Q: How does a nanobody grip a mostly helical surface where leucine, methionine and tyrosine lie among charged and polar side chains? It has to cover the greasy groups while finding partners for the polar ones it takes out of water. The target here is importin subunit beta-1 from flowering plants.

Target sequence: MFVMPMLQSAAELSAHTSEADDEKLEYTNLLRNGILEAYSGIFQGIKNSTKTQLLIPHALHILQFLHSIYMEKDMDDVVMKTAIGVLGDLADTLGSNASSLFQQSLSSRDILSECLSSEDHLIKESAEWARLAIGRAIYV

Starting nanobody: QLQLVESGGGLVQAGGSLRLSCTASGSAGSMGWFRQGPGKEREFVAYIGILRGNTYYADSVKGRFTISRDNAKNTLYLQMNSLKSEDTAVYYCAAVDHERIFENVWGKGTRVTVSS

In silico complex, binder last:
């Protein structure tokens, strides 16, 4: 998983911008979305393999990244759509290995609660899928 | 550093009521209640989100328990009505710590015993 440290560093850099410049914010959101899409691709590539345990140390950092994006006042809808999809993909890929993580995570409940209340029907539909994926991880 | 202190536990007869409180000593995000019964794993009870105040309940307590939060007092509440013997547990307050986003901060717990 040689790409994971680089993605983590990029995620940390992108998650803590405080500047309100429209051009910088747009670039930051494109970067965030690219990082999220990279996570989703890694999950799909590892799913149903013996390598899924390698994601466990990274799962906490990914959740931290998702939550930091969620806590921003001016959340970008495209980034949020991708982020809720990554949350679901993480749960689906890890399965029962993530049971304790998701049972106790208030951060994942924050993300779900906000997305389930969204006026954007695509975000809401993705959140419903993610909720079911998390439920399967907890019970299995 | 965020600290959580629970209170309000005790002995109560089945069908009775209790109100639990949890006071936070710092800036807390979303908060919730968990419980651990004798010989059981800690389980989710209820949650209240920081941004919209949305609430979620475990199926086993829905309709009987009400979670609420007083932001001015930095205090989380759990009103427990129609208590059953299976509600006997140590109840833990939990919060999102903005400095440790992926880990909950936990209180030490308050014991609730429901007698028949």
């Amino acid at each position: 998983m040689f790409v994971m440290p680089m993605l983590q560093s990029a995620a940390e850099l992108s998650a803590h911008t405080s500047e309100a410049d429209d051009e910088k914010l747009e670039y930051t959101n494109l970067l965030r979305n690219g990082i999220l899409e990279a996570y989703s691709g890694i999950f799909q590539g590892i799913k149903n393999s013996t390598k899924t345990q390698l994601l466990i140390p990274h799962a906490l950092h990914i959740l931290q990244f998702l939550h930091s994006i969620y806590m921003e006042k001016d959340m970008d809808d495209v980034v949020m759509k991708t982020a809720i999809g990554v949350l679901g993909d993480l749960a689906d890929t890890l399965g029962s290995n993530a049971s304790s993580l998701f049972q106790q995570s208030l951060s994942s409940r924050d993300i779900l609660s906000e997305c389930l209340s969204s006026e954007d029907h695509l975000i809401k539909e993705s959140a419903e899928w993610a909720r079911l994926a998390i439920g399967r991880a907890i019970y299995v | 550093q965020l600290q959580l202190v629970e209170s309000g536990g005790g002995l109560v007869q089945a069908g009775g009521s209790l109100r639990l409180s949890c006071t936070a000593s710092g800036s807390a995000g979303s908060m919730g209640w968990f419980r651990q019964g004798p010989g059981k794993e800690r389980e989710f009870v209820a949650y209240i989100g920081i941004l919209r105040g949305n609430t979620y309940y475990a199926d086993s307590v829905k309709g009987r328990f009400t979670i609420s939060r007083d932001n001015a007092k930095n205090t989380l509440y759990l009103q427990m009505n129609s208590l059953k013997s299976e509600d006997t547990a140590v109840y833990y307050c939990a919060a999102v710590d903005h400095e440790r986003i992926f880990e909950n901060v936990w209180g030490k717990g308050t014991r609730v015993t429901v007698s028949s």

A: Comparing substitutions shows how that balance plays out. All structures and outcomes here are predictions, with no affinity measurements behind them. Residues are numbered sequentially along each chain, not by an antibody scheme.

Q: What happens in the trial of G49R/N104E?

A: It scores far below the start, with no reliable bound structure. In the start, binder G49 grazes target D110, while binder N104 lies against target L106 and hydrogen-bonds to the backbone of target Q104 and L106. Crowding at 49 or disrupted bonds at 104 could each be responsible.

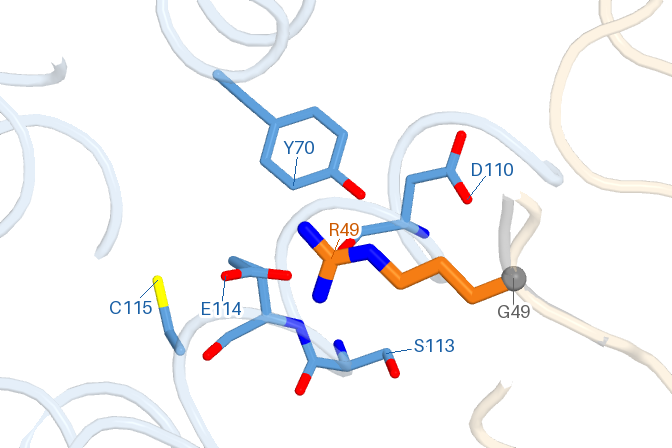
G49R overlaid on the earlier pose near target D110, S113 and E114, with the old residue gray, the new one orange and target residues blue. Dashes in these pictures mark polar contacts in a single prediction; the text counts only contacts that most of the models share.

Q: And F102Y?

A: It scores level with the start, which stays in place. Either ring rests against target L60 and Q64, and the added hydroxyl finds no partner on the target in this model.

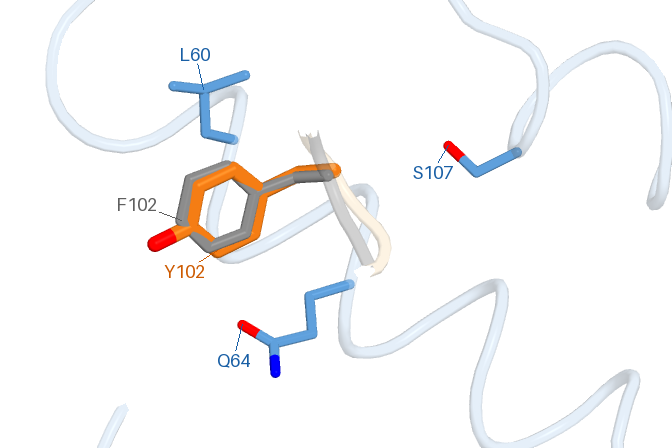
F102Y beside target L60, Q64 and S107.

Q: How does G49E/L51Q do?

A: The pair scores far below the start and cannot be placed with confidence. Glutamate may put a repelling charge beside target D110, and glutamine replaces a leucine that leans on target Y70. The two effects cannot be separated.

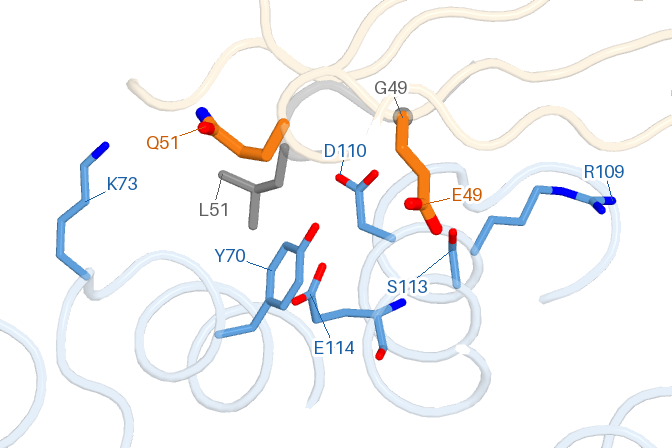
G49E/L51Q overlaid on the earlier pose, near target Y70, D110 and E114.

Q: What about S30T?

A: This scores above the start and becomes the best design so far. Threonine keeps serine's hydrogen bond to target D110 and adds packing against target L106 and D110, so its extra methyl group probably fills a small gap. Nearby, binder Y47 gives up a bond to target D110 and replaces binder N54 as the partner of target S113, while the backbone of binder I50 gains a bond to D110.

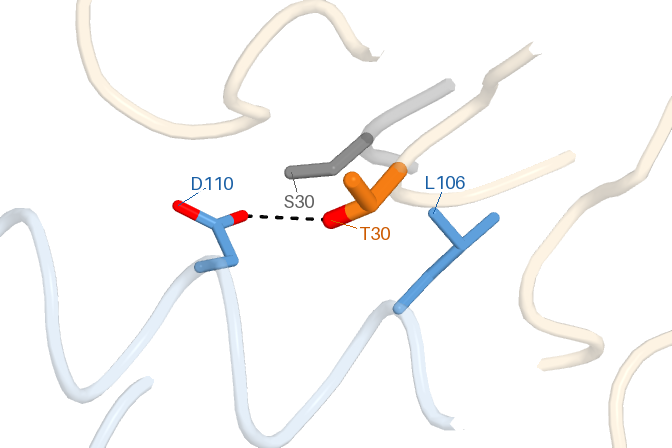
S30T beside target L106 and D110.

Q: With T30 carried forward, what does T30L/N104V do?

A: It scores far below the S30T design, and no dependable complex emerges. Neither new side chain can hydrogen-bond, so the links to target D110 and to the backbone of target Q104 and L106 are plausibly lost together.

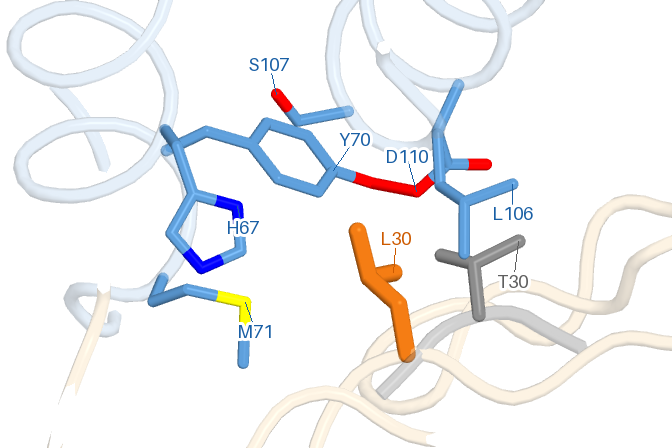
T30L among target H67, M71, L106 and D110.

Q: And A95V?

A: That also scores far below the best design so far, with no trustworthy placement. Binder A95 only brushes target L106, so its contacts do not explain the drop. A branched side chain may simply not fit there.

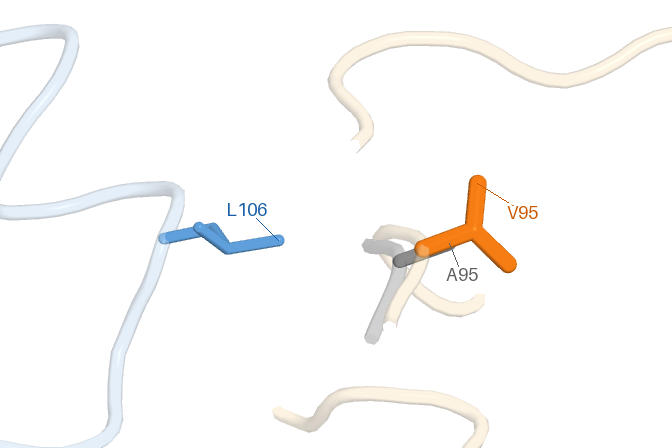
A95V near target L106.

Q: How does I50H/N104S fare?

A: It scores far below the S30T design and leaves the binding geometry uncertain. Binder I50 had offered a nonpolar surface to target M71. Histidine is more polar, and serine at 104 may be too short to reach the target backbone, but neither is tested alone.

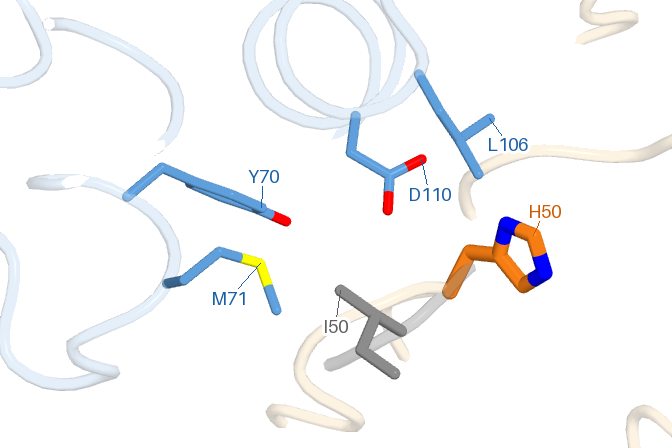
I50H near target Y70, M71 and D110.

Q: What does L51Y do?

A: It scores about even with the best design so far and is not kept. Leucine touches target Y70 and E114, whereas tyrosine lies against Y70 and hydrogen-bonds to the backbone of target Y70 and M71. Binder T30 also loses its packing against target L106, so gains and losses may cancel.

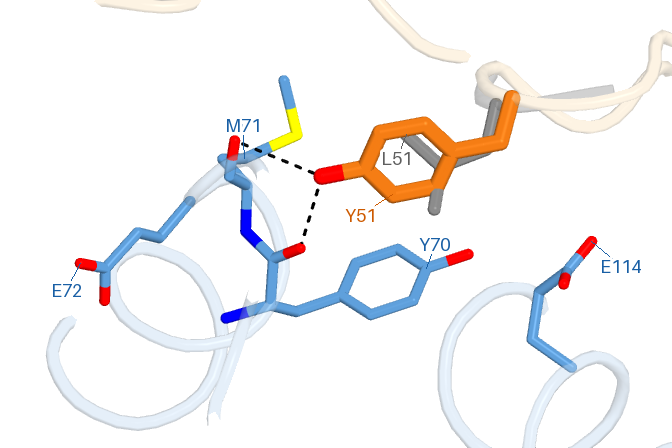
L51Y beside target Y70, M71 and E114.

Q: And Y47G/I50Y?

A: This pair scores below the S30T design. Binder Y47 had covered target L106, R109 and D110, bonding to target S113 and the R109 backbone, and glycine holds none of this. Binder Y50 keeps the contact with target M71 and reaches K73, so the missing ring at 47 is the likelier cause, though that is an inference.

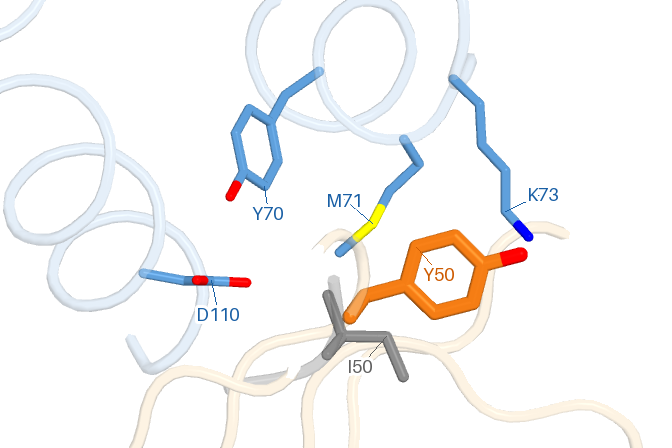
I50Y beside target Y70, M71, K73 and D110.

Q: What about N104V by itself?

A: It scores far below the best design so far, without a credible bound pose. This substitution is therefore enough to cause a large drop without T30L. Valine is close to asparagine in size but lacks its amide, which suggests that the bonds to the target backbone matter.

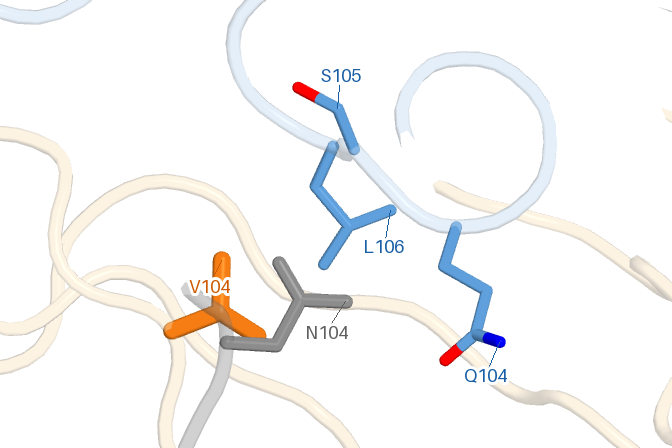
N104V overlaid on the earlier pose, near target Q104, S105 and L106.

Q: How does M31G/N104Y come out?

A: The variant scores far below the S30T design, and its position on the target is unresolved. Binder M31 hardly meets target L106, though glycine there might loosen the nanobody's fold. Replacing the amide at 104 with a bulky ring could also account for the result.

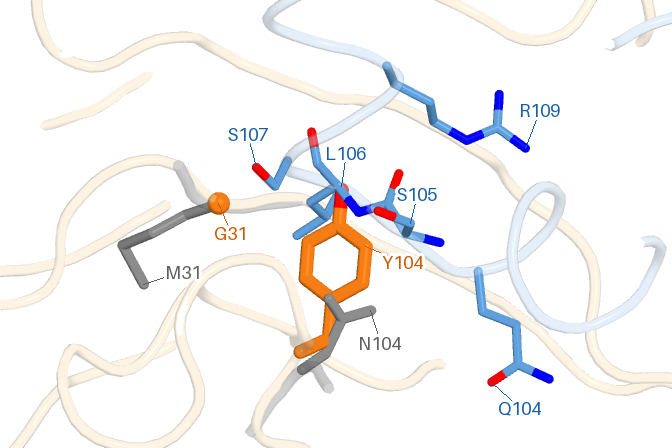
M31G/N104Y overlaid on the earlier pose, near target Q104, L106 and R109.

Q: And I50W?

A: It scores above the S30T design and is carried forward. Isoleucine's side chain meets only target M71, while tryptophan spreads across target Y70, M71 and K73 and hydrogen-bonds to the backbone of Y70 and M71. Its own backbone still bonds to target D110, and the backbone of binder D97 gains a bond to target H67. A broad ring with a hydrogen-bond donor appears to suit this patch.

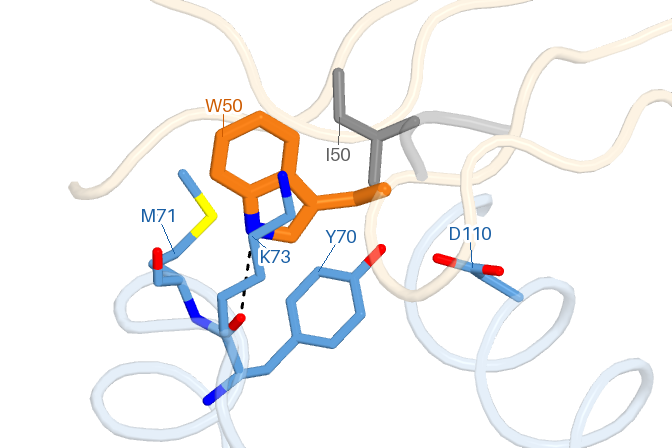
I50W beside target Y70, M71, K73 and D110.

Q: On the S30T/I50W design, what does R52N do?

A: It scores below that design. Binder R52 lies against target E114, which asparagine scarcely reaches. A long, positively charged side chain is probably the better match for that glutamate.

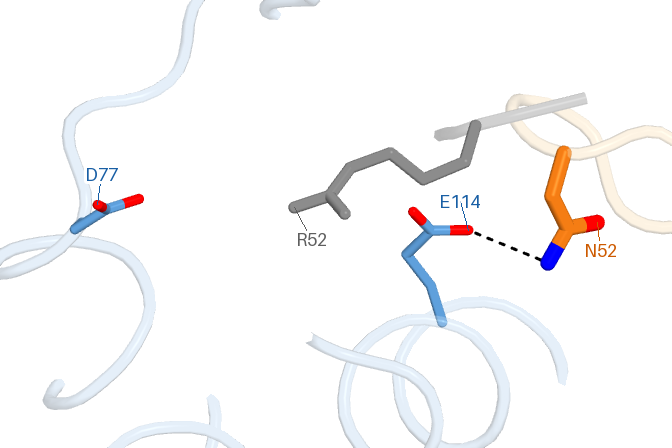
R52N near target D77 and E114.

Q: What about I101G/F102Y?

A: Together they score above the best design so far, and both are kept. Binder position 101 gives up packing against target L63, Q64 and H67 for a backbone hydrogen bond to H67. The ring at 102 shifts away from target L66, H67, L87 and I111 to sit among target L60, L63, Q64, L101, S107 and S108, bonding to target S105 and the L101 backbone.

F102Y alone makes no real difference in the starting design. Glycine may let the loop seat the tyrosine differently, but the background has changed too, so neither substitution gets sole credit.

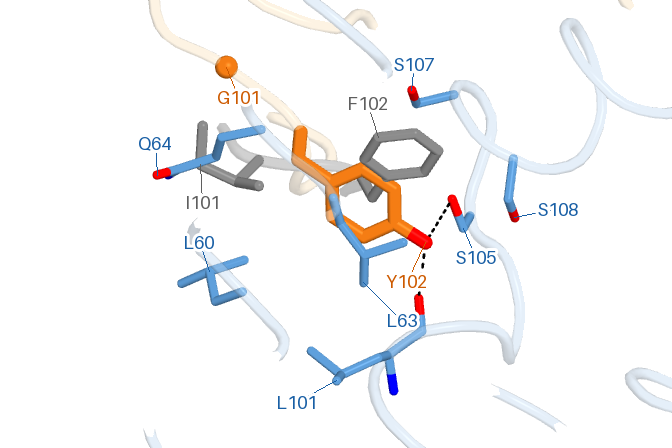
I101G/F102Y among target L60, L63, Q64, L101 and S105.

Q: From there, how does N104F do?

A: It scores far below the new best, and no convincing complex is predicted. Phenylalanine could in principle lie against target L106, but its ring cannot replace asparagine's hydrogen bonds to the target backbone.

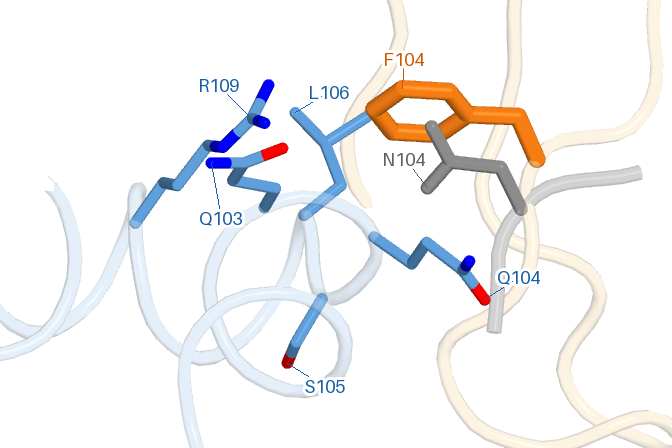
N104F near target Q104, S105 and L106.

Q: And Y47E/N104Q?

A: This scores below the best design so far. Glutamine at binder position 104 preserves asparagine's contacts, consistent with a need for an amide. Binder E47 still touches target L106 and R109 and bonds to the D110 backbone, but loses tyrosine's bonds to target S113 and the R109 backbone. Binder W50 also loses some hold on target Y70 and M71. The contacts point toward Y47E without isolating it.

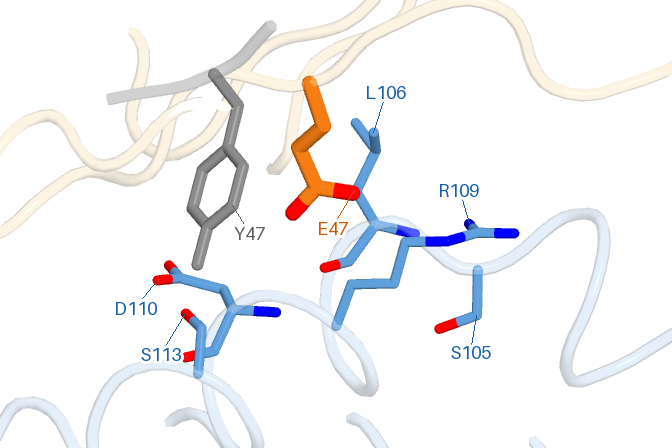
Y47E beside target L106, R109, D110 and S113.

Q: What happens with Y56V/Y102H?

A: The pair scores below the best design so far. Valine at 56 nearly loses tyrosine's contact with target S113, and histidine at 102 retains only packing against target Q64, with neither hydrogen bond. Either loss could contribute.

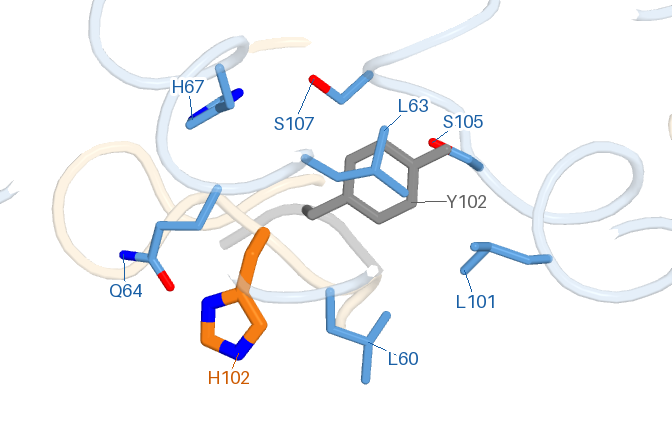
Y102H among target L60, Q64, L101 and S105.

Q: And Y102V?

A: It scores far below the best design so far. Valine still touches target L63, Q64 and S107, and its backbone bonds to Q64, but it misses target L60, L101, S105 and S108. Binder W50 also loses bonds to target M71 and K73. Tyrosine's reach and hydroxyl seem to help seat the wider interface.

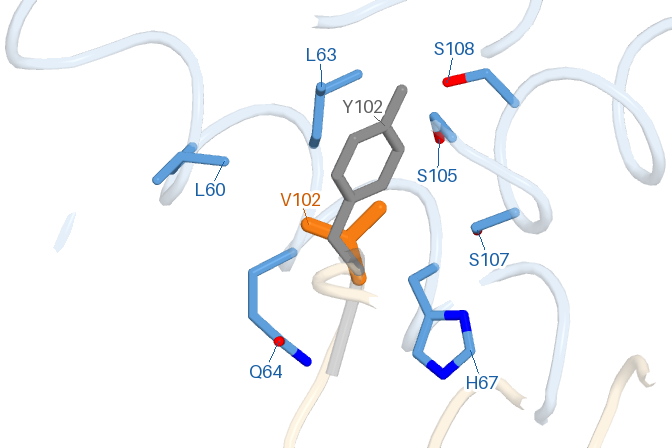
Y102V among target L60, L63, Q64 and S107.

Q: Which design is best overall?

A: The one carrying S30T/I50W/I101G/F102Y. It scores far above the start, and its interface is predicted with confidence.

Final nanobody: QLQLVESGGGLVQAGGSLRLSCTASGSAGTMGWFRQGPGKEREFVAYIGWLRGNTYYADSVKGRFTISRDNAKNTLYLQMNSLKSEDTAVYYCAAVDHERGYENVWGKGTRVTVSS

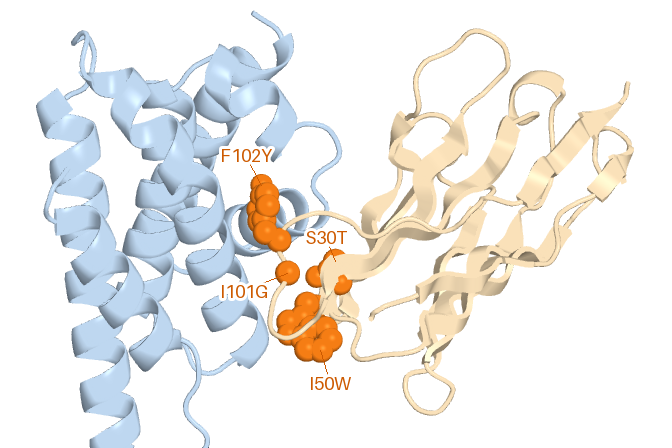
The whole final complex, with the target pale blue, the binder pale orange and the side chains that differ from the start as orange spheres.

Q: So what does this target want from a binder?

A: The predictions favor side chains that pack and hydrogen-bond at once. On the binder, that means asparagine at 104 for the backbone of target Q104 and L106, threonine at 30 for target D110, and tyrosine at 47 across target L106, R109 and D110. Tryptophan at 50 suits target Y70, M71 and K73, and arginine at 52 forms a salt bridge with target E114. Tyrosine at 102, alongside glycine at 101, fills the patch around target L60, L63 and L101.

They disfavor nonpolar replacements at binder position 104, valine at 95 or 102, and asparagine at 52. Large charged residues at 49 and loss of the ring at 47 also look unfavorable, though only paired substitutions support that. Extra hydrogen bonds alone, as with L51Y, do not guarantee stronger predicted binding.